Q: The target is a bacterial multiubiquitin domain-containing protein, or possibly one domain of it: MPETETKESAEKRPHKFHIKIDRAEYTVTEKVMTGAELRHVPPMPIGADRDLFEVIPGKPDRLIGDTDGVEIHDGIRFFTAPRQINPGA

The starting binder is an antibody Fv: VH: EVQLVQSGAEVKEPGSSVKVSCKASGGTSSSDDFSWVRQAPGQGLEWMGVIKPTVDTTNYAQKFQGRVTITADESTTTVYMELSSLRSDDTALYYCARLHSRLSDPGGPLWFFDPWGQGTLVTVSS VL: AIRMTQSPSSLSASVGDRVTITCRASQSVYYSLNWYQQKPGKAPKVLIYGSKNLESGVPSRFSGSGSGTDFTLTISRLQPEDFATYYCQQLYGPGYSFGGGTKVEIK

How does it sit?

A: All structures and binding effects here are computed, not measured. Numbering is sequential along each chain. The heavy-chain CDR-H3 loop lies along target strand residues Y26 to V28 and the loop after them, and also reaches target V41 to P43. CDR-H2 touches target R23, A24 and M44, while light-chain Y92 and Y96 meet target H40, P43 and M44.

Q: I only have budget for variants that improve binding. Does W to S at heavy-chain position 111 qualify?

A: It doesn't; predicted binding goes down. This CDR-H3 tryptophan rests against target Y26, P42 and P43 and hydrogen-bonds to the V41 backbone. With serine, no reliable pose emerges, probably because so small a side chain cannot cover those rings. The starting design remains the incumbent, the best so far.

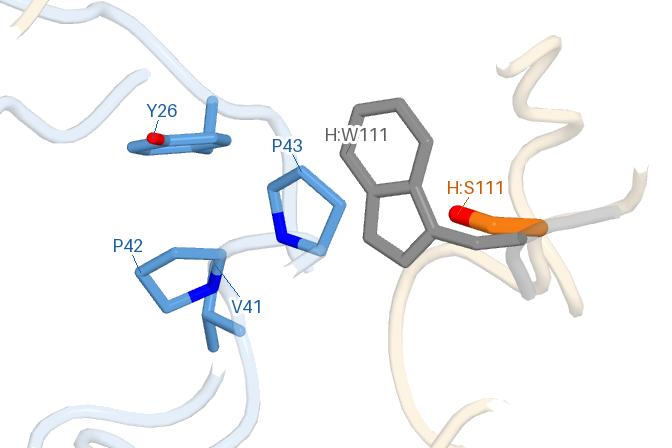
Heavy-chain W111S on the earlier pose, with the old side chain gray, the new one orange, and target Y26, V41, P42 and P43 blue. Here and below, any dashes link polar atoms that lie close in one sampled model; a bond that most other predictions lack is treated as absent in the text.

Q: Do S to D at heavy-chain position 104 and G to N at 108 together loosen the binder's hold?

A: Yes, the predicted hold is reduced. In CDR-H3, the S104 backbone hydrogen-bonds to target T29, and G108 grazes T27 and V28. The variant's placement is uncertain. Aspartate may be repelled by target E30, or asparagine may lack room, but the effects cannot be separated.

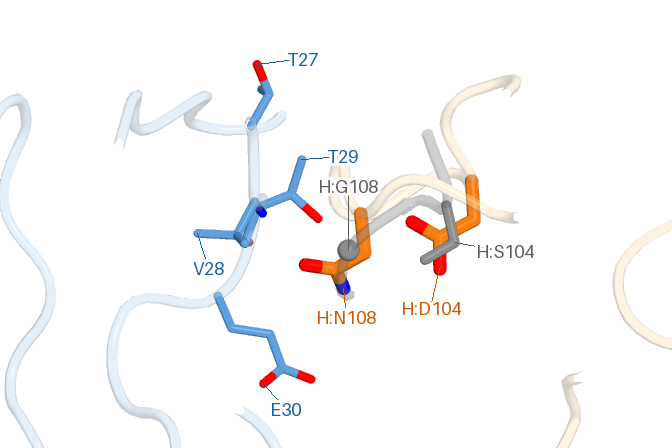
Heavy-chain S104D and G108N on the earlier pose, beside target T27 to E30.

Q: Estimate whether G to S at heavy-chain position 107 improves, impairs or maintains binding.

A: The prediction is that it impairs binding. This CDR-H3 glycine uses its backbone to hydrogen-bond with target T29, and the serine variant finds no dependable fit. Glycine allows close approach and unusual backbone angles, either of which may be needed here.

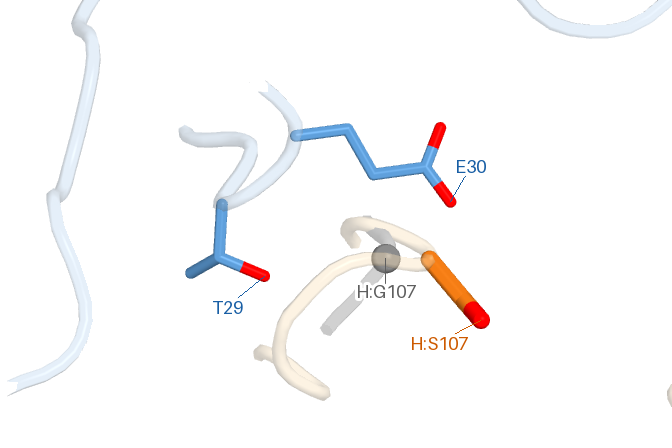
Heavy-chain G107S on the earlier pose, near target T29 and E30.

Q: What consequence does L to M at heavy-chain position 103 have?

A: Modelled binding becomes weaker. The CDR-H3 leucine lies against target K16, T27, V28 and T29, whereas methionine leaves the pose in doubt. Both are hydrophobic, so leucine's compact, branched shape may be what matters.

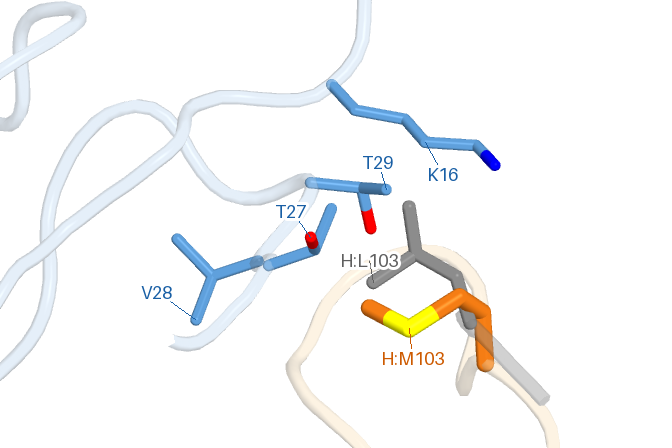
Heavy-chain L103M with target K16 and T27 to T29.

Q: Does T to K at heavy-chain position 54, with P to R at 106, earn a place in my budget?

A: It doesn't; predicted binding falls. T54 in CDR-H2 touches target R23 and A24 and makes a backbone hydrogen bond to R23, while P106 in CDR-H3 leans on E30. The variant cannot be placed reliably. Lysine might repel R23, and losing proline might slacken the loop, but neither is isolated.

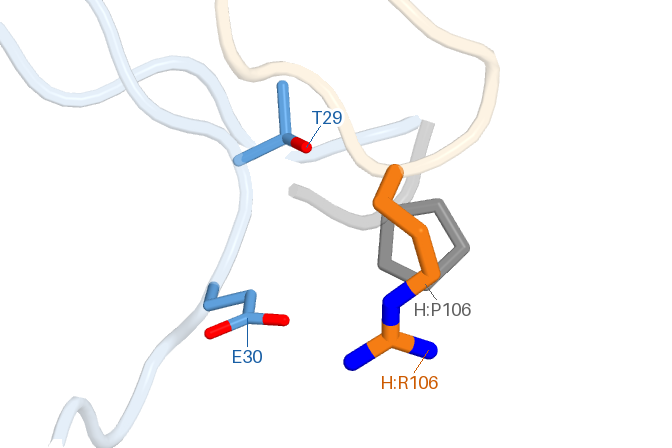
Heavy-chain P106R on the earlier pose, near target T29 and E30.

Q: Does S to K at heavy-chain position 31 reduce the hold on the target?

A: No, the predicted hold becomes firmer, and this variant becomes the incumbent. Neither residue makes steady target contact from this CDR-H1 position. Elsewhere, light-chain Y92 gains a hydrogen bond to target H40. The lysine's charge may suit the mildly acidic target, but its own contacts don't explain the gain.

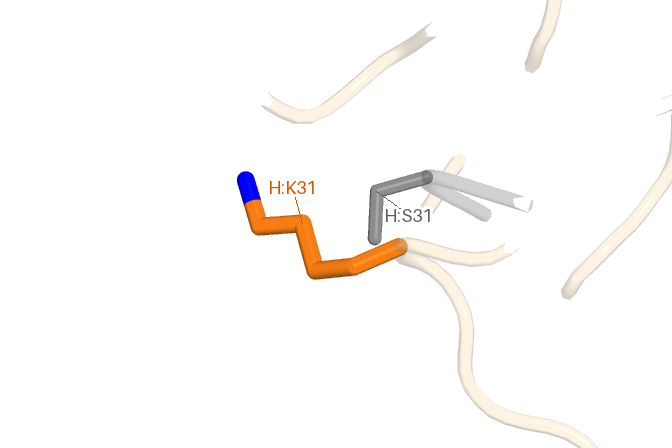
Heavy-chain S31K, with no target residue close enough to draw.

Q: What is your estimate for G to K at heavy-chain position 108?

A: It likely impairs binding severely. The glycine only brushes target T27 and V28, yet lysine yields no trustworthy pose. A light contact need not mean spare room: a side chain here may crowd the strand or distort CDR-H3.

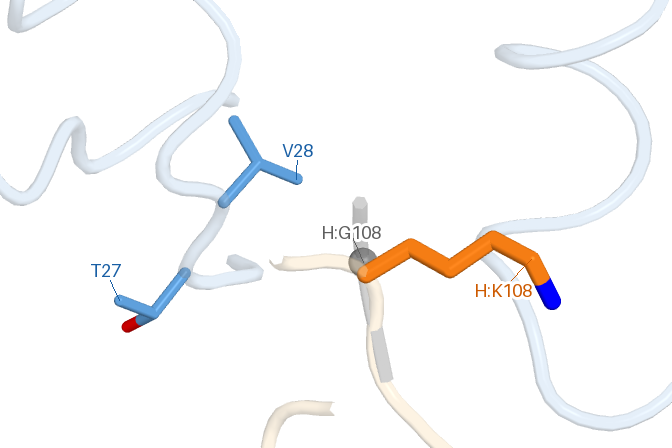
Heavy-chain G108K beside target T27 and V28.

Q: What does P to Y at heavy-chain position 106 do to binding?

A: Predicted binding becomes much weaker. Proline contacts target E30, and tyrosine leaves the arrangement unresolved. As the arginine-bearing variant also loses, proline may be bracing the turn that presents heavy-chain G107 to target T29.

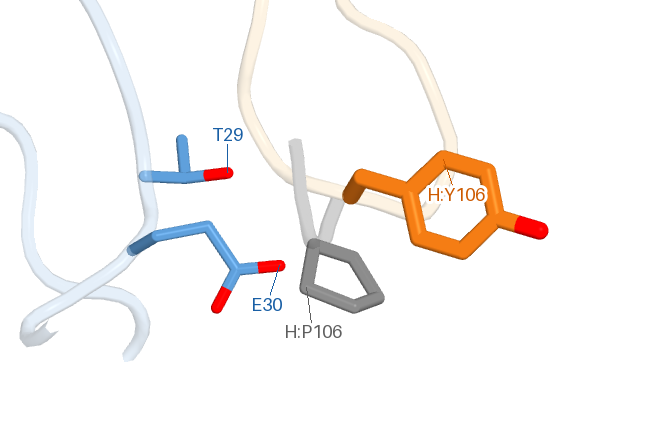
Heavy-chain P106Y on the earlier pose, near target T29 and E30.

Q: Does L to F at heavy-chain position 103 qualify for the budget?

A: It doesn't; computed binding drops sharply. Leucine's fit against target K16 and T27 to T29 gives way to an uncertain pose. A rigid ring serves no better than leucine, and nor does flexible methionine, suggesting that hydrophobicity alone is insufficient.

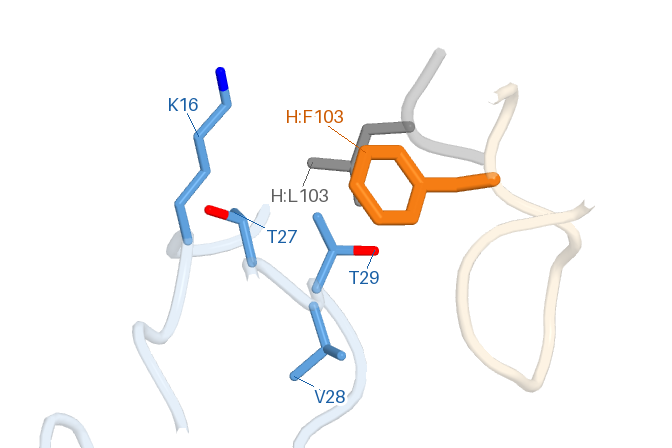
Heavy-chain L103F with target K16 and T27 to T29.

Q: Does W to L at heavy-chain position 111 weaken the hold?

A: Yes, the predicted hold is greatly reduced, with no settled pose. Leucine is nonpolar but lacks the broad face that meets target Y26, P42 and P43, and the ring NH that can bond to the V41 backbone. Serine lacks that ring too, which plausibly explains both losses.

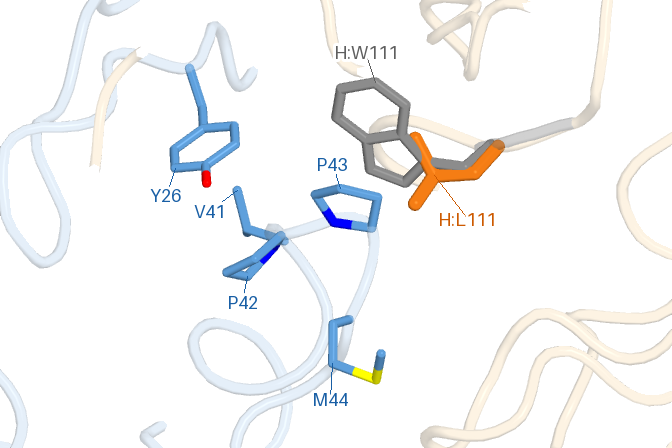
Heavy-chain W111L on the earlier pose, with target Y26 and V41 to M44.

Q: Estimate the effect of combining L to F at heavy-chain position 103 with G to K at 108.

A: The pair likely impairs binding heavily. Both original residues face target T27 and V28, and with both enlarged, no convincing complex forms in the prediction. Each substitution loses alone, and neither rescues the other.

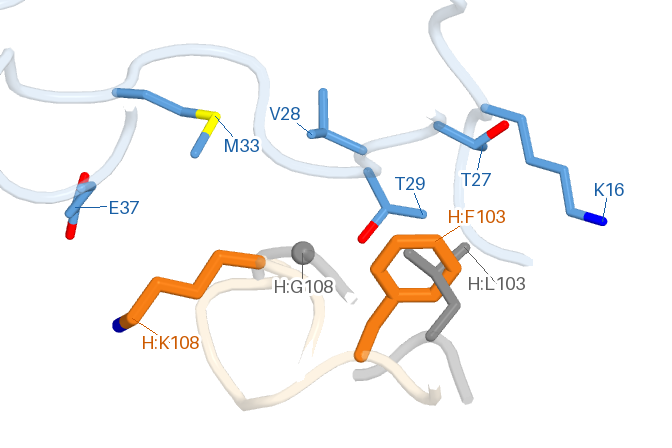
Heavy-chain L103F and G108K with target K16, T27 to T29, M33 and E37.

Q: What follows from K to Q at heavy-chain position 52 together with P to I at 109?

A: Modelled binding becomes far weaker. In the incumbent, K52 in CDR-H2 only skims target M44, and P109 in CDR-H3 sits against V41. The variant has no assured placement. Removing proline may unsettle the loop, though this pair alone cannot assign blame.

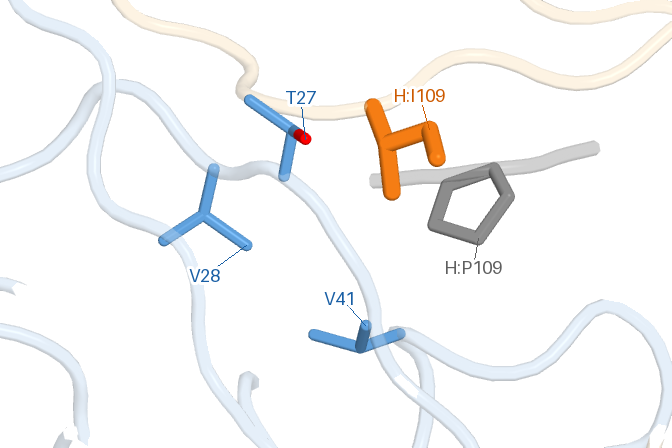
Heavy-chain P109I near target T27, V28 and V41.

Q: Is L to M at heavy-chain position 99, with L to F at 103, worth my budget?

A: It isn't; predicted binding goes far down. L99 in CDR-H3 touches target P43, and L103 lies on the strand, but the variant's pose is unreliable. Phenylalanine is already costly alone, so little can be inferred about methionine at 99.

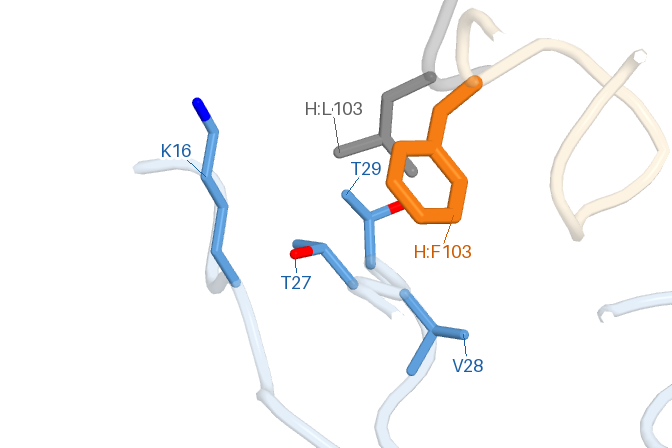
Heavy-chain L103F on the earlier pose, with target K16 and T27 to T29.

Q: Does K to Q at heavy-chain position 52, with S to Y at light-chain position 32, reduce the hold?

A: No, the predicted hold becomes much firmer, making this the incumbent. In CDR-L1, serine has no steady contact, whereas tyrosine reaches target H40, offering a ring to lie against the histidine. Glutamine only grazes target P43 and M44, much as lysine grazes M44. Heavy-chain T54 gains packing on target R23, and light-chain Y92 now bonds to H40 through backbone instead of side chain. The tyrosine contact is an appealing explanation, but neither substitution is tested alone.

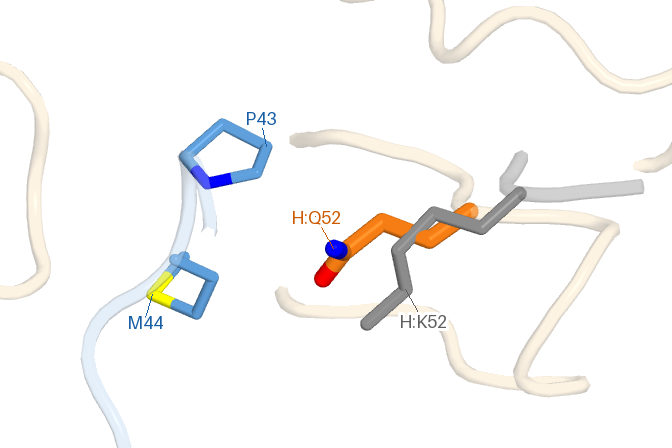
Heavy-chain K52Q beside target P43 and M44.

Q: Estimate whether D to A at heavy-chain position 33 improves, impairs or maintains binding.

A: It likely improves binding, and is carried forward. The CDR-H1 aspartate scarcely reaches target P43, while alanine nestles against it. A methyl group probably suits the nonpolar proline better than a charge that prefers water. Heavy-chain S30 gains contact with target A24 and a hydrogen bond to the E25 backbone, and heavy-chain K31 now meets target Y26. In exchange, heavy-chain T54 leaves target A24, N59 leaves M44, and D56 loses a salt bridge with R23.

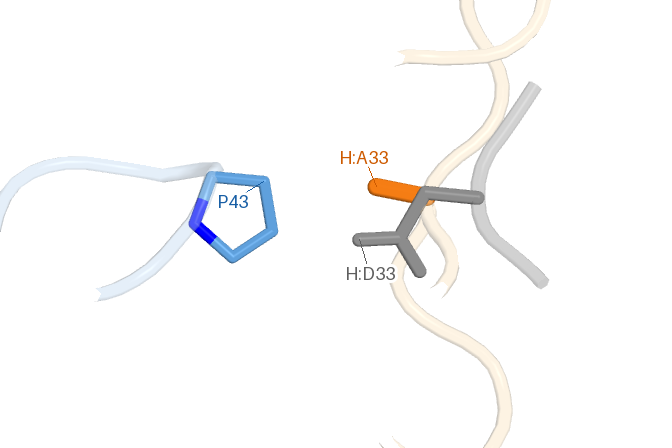
Heavy-chain D33A beside target P43.

Q: Which design is best overall?

A: This last incumbent, carrying heavy-chain S31K, D33A and K52Q and light-chain S32Y. Its predicted binding far exceeds the start's, and its modelled interface is confident, with heavy-chain Q52 now hydrogen-bonding to target Y26.

Its sequence is: VH: EVQLVQSGAEVKEPGSSVKVSCKASGGTSSKDAFSWVRQAPGQGLEWMGVIQPTVDTTNYAQKFQGRVTITADESTTTVYMELSSLRSDDTALYYCARLHSRLSDPGGPLWFFDPWGQGTLVTVSS VL: AIRMTQSPSSLSASVGDRVTITCRASQSVYYYLNWYQQKPGKAPKVLIYGSKNLESGVPSRFSGSGSGTDFTLTISRLQPEDFATYYCQQLYGPGYSFGGGTKVEIK

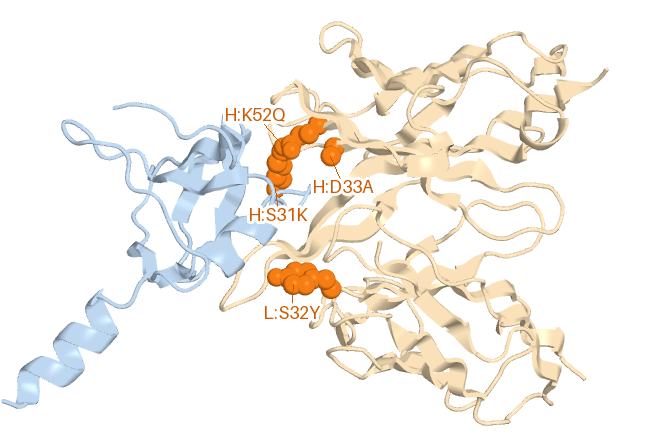
The final complex, with the target pale blue, the binder pale orange and changed side chains as orange spheres.

Q: What does this target want from a binder?

A: Around target Y26 and V41 to P43, the predictions favor a broad aromatic hydrogen-bond donor, heavy-chain W111, with small, nonpolar A33 beside target P43. Along target T27 to E30, they favor branched leucine at heavy-chain 103, proline at 106, and glycines at 107 and 108, which keep the loop's backbone against target T29. Heavy-chain L99, S104 and P109 also carry contacts, though their replacements appear only in pairs.

At the edges, they favor lysine at heavy-chain 31 and, jointly, glutamine at heavy-chain 52 and tyrosine at light-chain 32, which joins light-chain Y92 on target H40. They argue against shrinking the tryptophan, adding bulk to the CDR-H3 turn, swapping its leucine at 103 for methionine or phenylalanine, or leaving an aspartate beside target P43.